# Designing a nanobody against the TNT 1-94 Pol polyprotein

The target is the retrovirus-related Pol polyprotein from transposon TNT 1-94, from rosids.

Target sequence, possibly a single domain: MKKKYQGTTRAKRQQLQLLRSEFETLRMKSGELVTDYFSQTMAIVNKMRIHDNKTEDVTIVEKILRSMTPKFNFVVCSIGKSNDIDELSIDELQSSLLIHEHKINKQGK

Starting nanobody, numbered sequentially rather than by an antibody scheme: QVQLQESGGGLVQPGGSLRLSCAASGRISKVLADSWFRQAPGKEREFVATASSSGRPIFYADSVQGRFTVSRDNAKNTVYLQMNSLKPEDTAVYYCAIYARTGSGPAEEYWGQGTQVTVSS

All structures and effects on binding below are computed predictions, not measurements.

## 1. L32->I and F59->S

In the starting binder, L32 of CDR1 forms a backbone hydrogen bond to target S82, and F59 of CDR2 rests against target K81. When both substitutions are applied, contact with the target should weaken greatly.

The variant has no reliable bound pose. Serine may offer K81 too little surface, or the β-branched isoleucine may distort CDR1. The starting design remains the current lead.

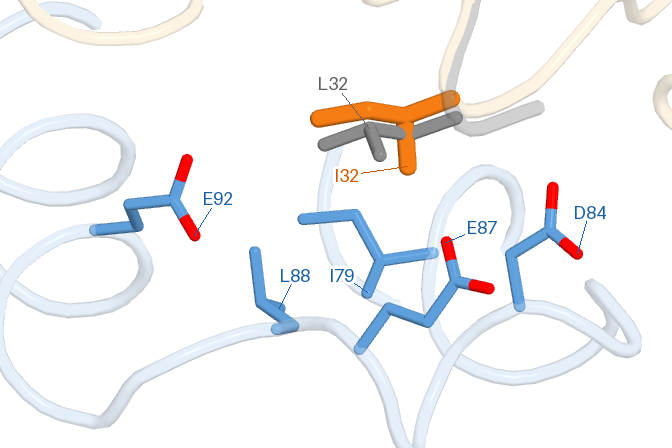
L32->I near target I79, D84 and E87, with the old side chain gray, the new one orange and target residues blue. Only one of the repeated predictions is pictured each time, with dashes for its possible hydrogen bonds; the description keeps to bonds found in a majority of the models.

## 2. L32->I and T50->P

This variant pairs the same CDR1 substitution with proline at CDR2 position 50. Both original residues contact target S82. It seems that the pair, when placed in the current lead, is highly unfavorable to predicted binding.

The model cannot place the binder with confidence. Proline lacks a backbone NH and could disrupt its strand, although L32->I, common to both variants so far, may also be responsible.

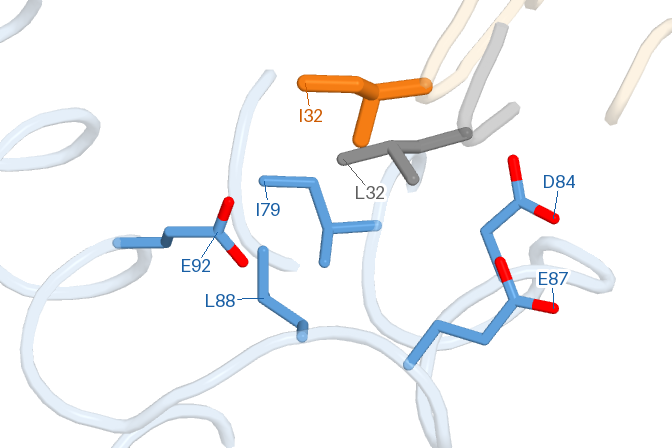
L32->I with target I79, D84, E87, L88 and E92.

## 3. V31->Y and A33->F

In CDR1, V31 grazes target D84 and A33 sits against target S78. If both were made aromatic, binding would probably be severely compromised.

No dependable complex emerges. A site that fits alanine's methyl group may have no room for a phenyl ring, but the tyrosine's effect cannot be separated out.

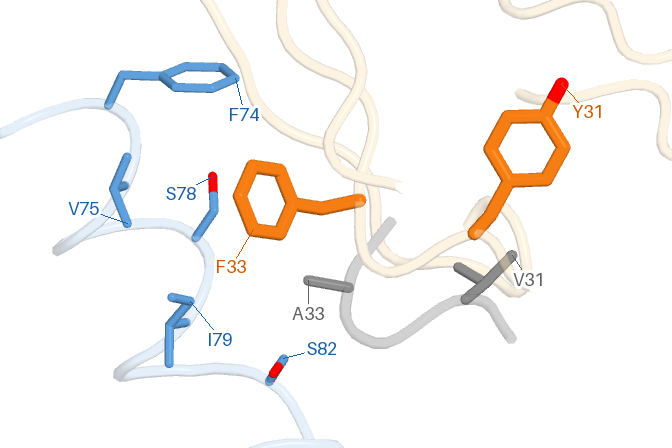
A33->F and V31->Y near target F74, S78 and S82.

## 4. R101->S

R101 in CDR3 forms a salt bridge with target E92 and a hydrogen bond to the backbone of target E87. Note that R101->S is expected to weaken the complex.

The new pose is uncertain, but this single substitution ties the loss to position 101. Serine is short and neutral, so it presumably cannot replace arginine's reach or charge.

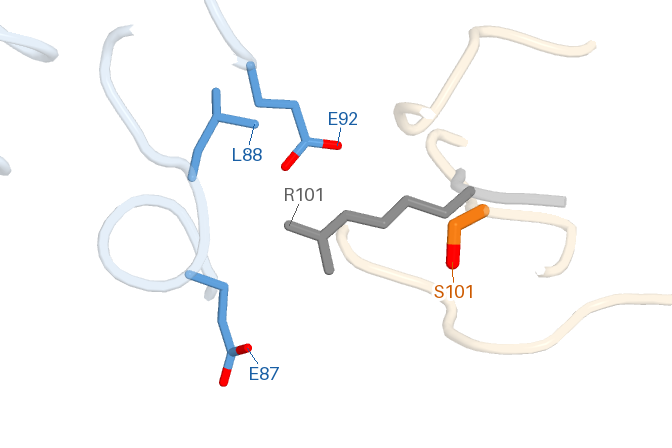
R101->S overlaid on the current lead's pose, beside target E87, L88 and E92.

## 5. V31->L and R101->P

Leucine replaces binder V31, at the fringe of target D84, and proline replaces the arginine paired with target E92. If the binder takes on both substitutions, its engagement with the target will likely be impaired.

No new contacts can be trusted. Proline, like serine, removes the positive charge facing E92, which may account for the similar loss.

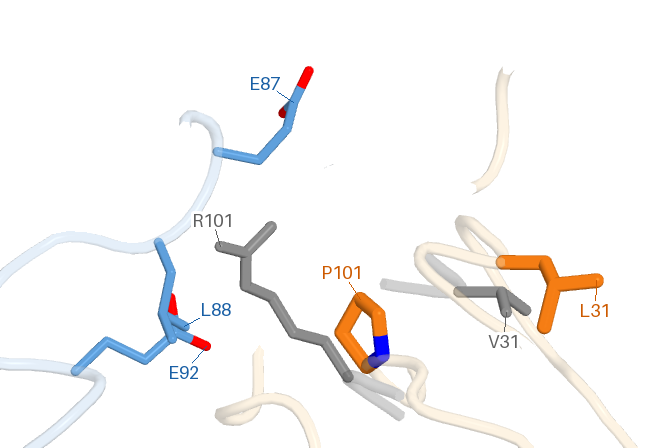
R101->P and V31->L overlaid on the current lead's pose, with target E87, L88 and E92.

## 6. S35->L and E109->Q

S35 in CDR1 only just reaches target S78. E109 in CDR3 lies against target F74 and hydrogen-bonds to target H100. Given these two substitutions, the model would expect greatly diminished binding.

The bound arrangement is unresolved. Glutamine keeps glutamate's size but loses a charge that may matter near target H100 and K103. Alternatively, branched leucine may fit poorly at position 35.

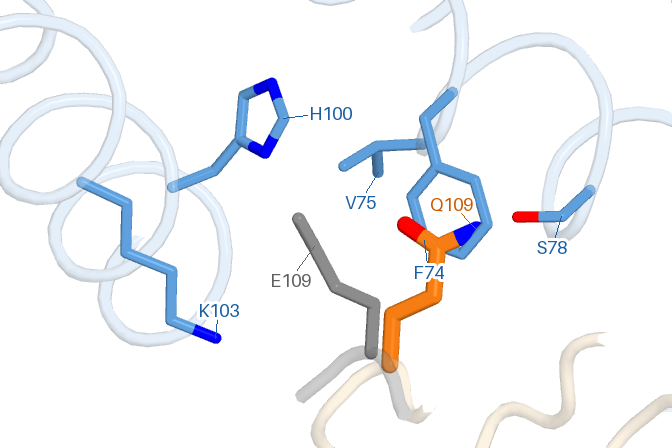
E109->Q overlaid on the current lead's pose, near target F74, H100 and K103.

## 7. S35->M and Y99->H

Binder S35 has only its marginal contact with target S78, while Y99 in CDR3 touches target I79 and S96, hydrogen-bonding to the latter. When both substitutions are applied, contact with the target should strengthen.

Binder M35 now lies across target F74, C77 and S78. Binder H99 meets target F74, S78 and I79 and hydrogen-bonds to S78. Elsewhere, binder E109 gains packing against target H100, while binder F37, R101 and P106 lose contacts with target C77, E87 and S95, respectively.

Flexible methionine plausibly fills space that serine leaves empty, and histidine combines a flat ring with a polar partner for S78. Neither can be credited alone. Both are carried forward in the new current lead.

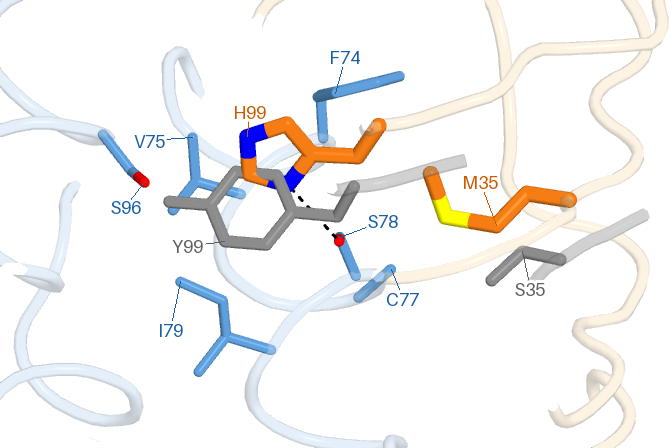
Y99->H and S35->M with target F74, C77, S78, I79 and S96.

## 8. M35->F and A107->Q

Binder M35 covers target F74, C77 and S78, and A107 in CDR3 brushes target I99. It seems that these substitutions, when placed in the current lead, are very unfavorable to modelled binding.

The model finds no convincing pose. A rigid ring may not fit where methionine can bend, though the larger residue at 107 could also disturb CDR3.

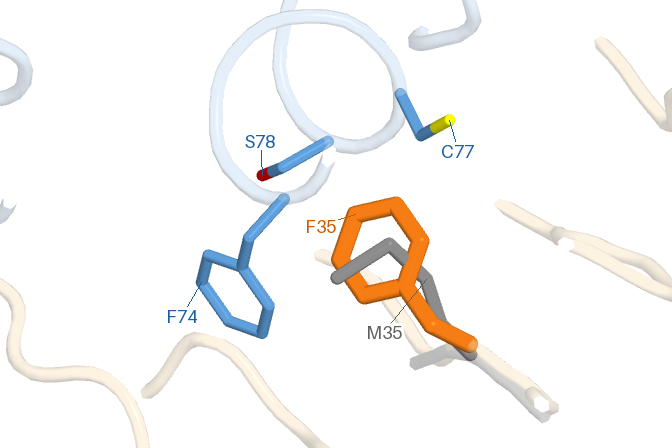
M35->F overlaid on the current lead's pose, beside target F74, C77 and S78.

## 9. A33->S and E109->I

Binder A33 contacts target S78. Binder E109 touches target F74, H100 and K103 and hydrogen-bonds to H100. If both substitutions were made, binding would probably be badly compromised.

The pose is too uncertain to interpret. Isoleucine's side chain supplies neither charge nor hydrogen bonding, and serine may bring an unsatisfied hydroxyl into a close contact.

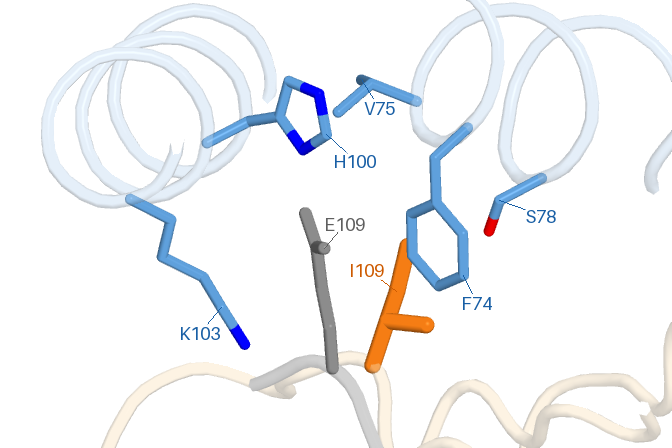
E109->I overlaid on the current lead's pose, near target F74, H100 and K103.

## 10. A97->V and H99->T

In CDR3, A97 lightly touches target F74, while H99 spans target F74, S78 and I79. This pair of substitutions is expected to weaken the complex greatly.

No clear binding mode remains. Threonine is probably too short to reproduce the ring's packing and its hydrogen bond to S78, and valine may add crowding near F74.

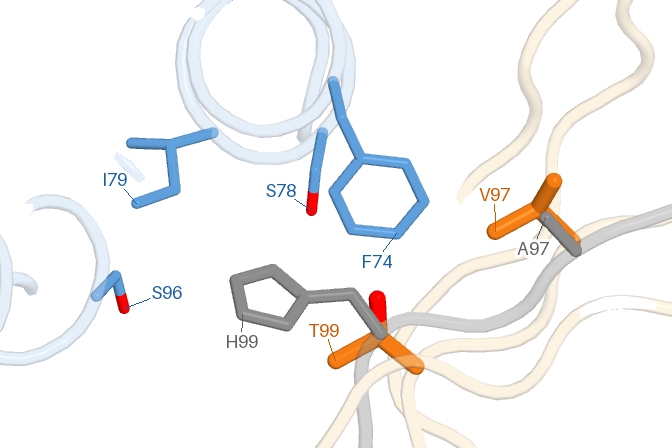
H99->T and A97->V overlaid on the current lead's pose, with target F74, S78 and I79.

## 11. T50->R

In the current lead, T50 of CDR2 rests against target K81. If the binder takes on T50->R, its engagement with the target will likely be enhanced.

R50 hydrogen-bonds to the backbone of target C77, S78 and G80. A target helix ends here, and carbonyl oxygens at a helix's C-terminal end lack their usual partners. Arginine's long, positive side chain probably caps them. The gain belongs to this one substitution, and the variant becomes the current lead.

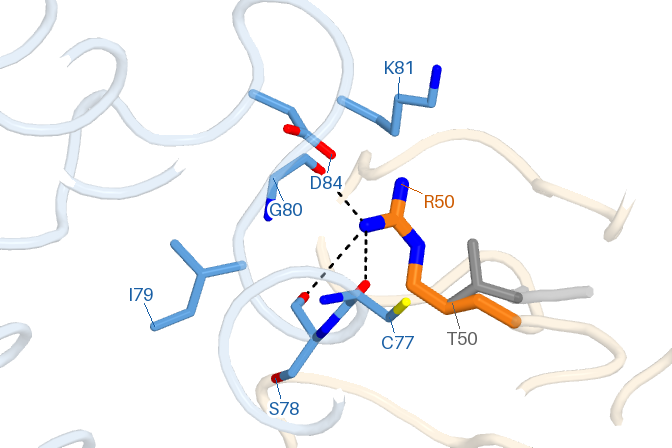
T50->R with target C77, S78, G80 and K81.

## 12. A33->M and G55->F

Binder A33 sits against target S78, and G55 in CDR2 skims target D84. Given these two enlargements, the model would expect sharply diminished binding.

The binder cannot be positioned reliably. Crowding at position 33 would agree with variant 3, but losing glycine's flexibility in CDR2 is another possible cause.

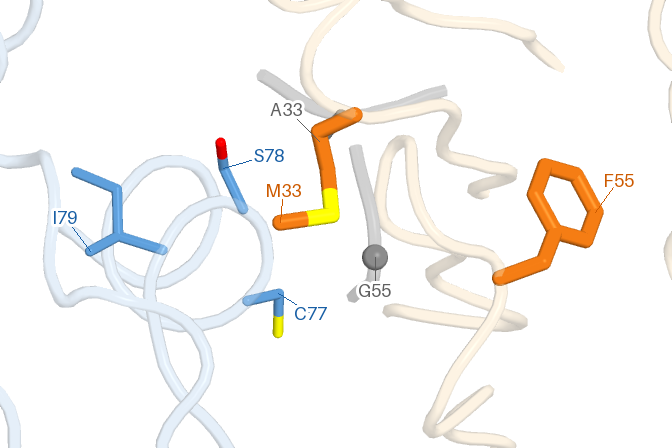
A33->M and G55->F overlaid on the current lead's pose, with target C77, S78 and I79.

## 13. A33->M and F59->M

Methionine again replaces the alanine beside target S78, and also replaces the binder's ring against target K81. When both substitutions are applied, contact with the target should weaken markedly.

Again there is no trustworthy pose. Every variant that alters A33 has fared much worse, which suggests a need for a small nonpolar residue, although each carries a second substitution.

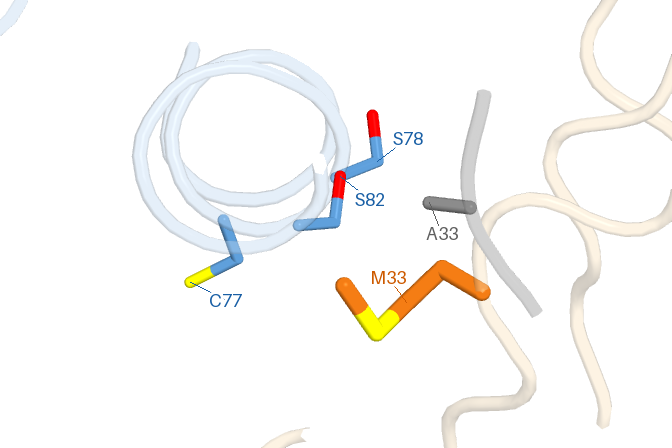
A33->M beside target C77, S78 and S82.

## 14. E108->L and E109->Y

In CDR3, E108 lies against target I99, and E109 contacts target F74, H100 and K103. It seems that replacing both in the current lead is strongly unfavorable to computed binding.

The complex is poorly defined. Removing two negative charges near target K103 may cost electrostatic attraction. Variants 6 and 9 also implicate E109, though none of the three isolates it.

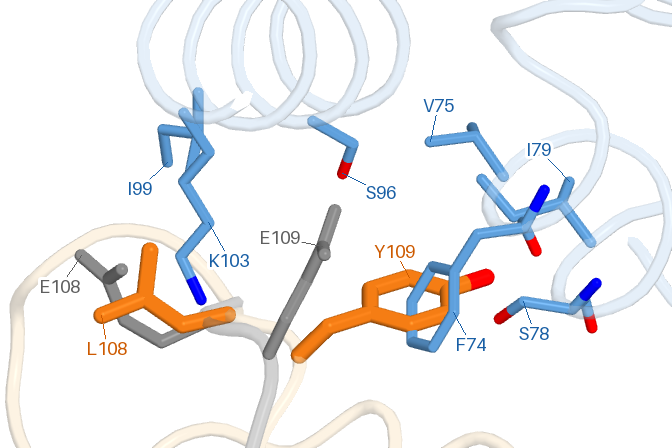
E109->Y and E108->L overlaid on the current lead's pose, near target F74, I99 and K103.

## 15. G55->S and I98->L

Binder G55 makes a glancing contact with target D84, as I98 in CDR3 does with target F74. If both substitutions were made, binding would probably be improved.

S55 only grazes target S82 and N83, and L98 still hardly meets F74, so these contacts do not explain the gain. An effect on loop shape is possible. Both substitutions pass into the current lead.

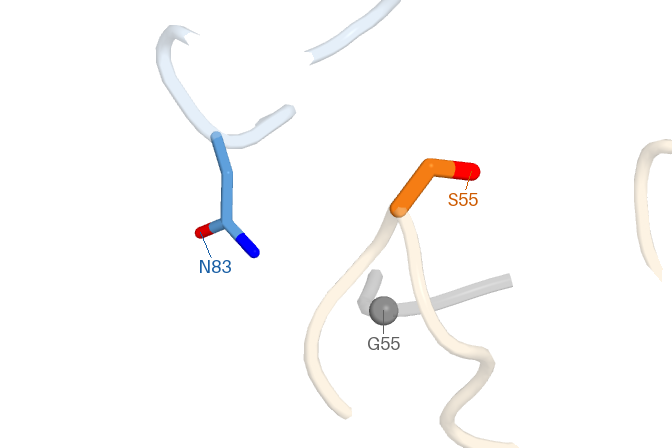
G55->S beside target N83.

## 16. S55->F and F59->M

Binder S55 lies at the edge of target S82 and N83, and binder F59 leans on target K81. These substitutions are expected to leave the strength of the complex about unchanged.

F55 forms a backbone-to-backbone hydrogen bond with target N83 and rests against target E87, while M59 touches target C77 and K81. The added contacts bring no clear gain, and the current lead is kept. Because F55 and M59 are tolerated here, A33->M is the likelier cause of the losses in variants 12 and 13.

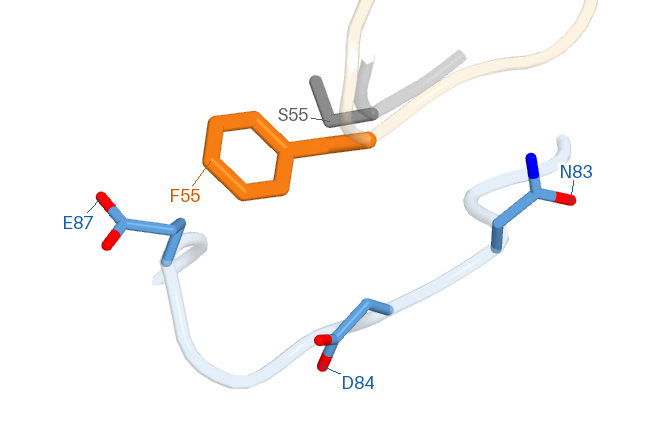
S55->F with target N83, D84 and E87.

## The resulting design and what the target favors

The best design overall is variant 15, which carries S35->M, T50->R, G55->S, I98->L and Y99->H. It is predicted to bind far better than the start, with moderate confidence in the modelled interface.

Final sequence: QVQLQESGGGLVQPGGSLRLSCAASGRISKVLADMWFRQAPGKEREFVARASSSSRPIFYADSVQGRFTVSRDNAKNTVYLQMNSLKPEDTAVYYCALHARTGSGPAEEYWGQGTQVTVSS

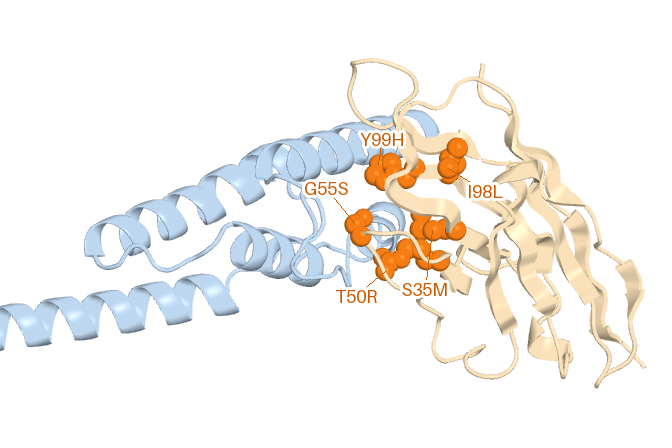
The whole final complex, with the target pale blue, the binder pale orange and side chains that differ from the start as orange spheres.

The predictions favor close coverage of the target helix around F74, C77 and S78. On the binder, this means a small alanine at 33, a flexible methionine at 35 together with a hydrogen-bonding histidine at 99, and the framework aromatics F37, F47 and W111, which are never varied here.

At the end of that helix, they favor long, positive hydrogen-bond donors. In the final model, binder R50 reaches the backbone of target C77, S78, G80 and K81. Binder R56 bonds to the backbone of target S78 and I79 and forms a salt bridge with target D86.

Along the next helix, they favor keeping binder R101 opposite target E92 and the acidic binder E109 beside target H100 and K103, with binder P106 and E108 against target I99. Binder positions 55 and 59 allow some variation.

The clearest thing to avoid is losing R101. On the evidence of paired substitutions only, the predictions also disfavor replacing A33 or E109, and placing isoleucine at 32, leucine or phenylalanine at 35, proline at 50 or threonine at 99.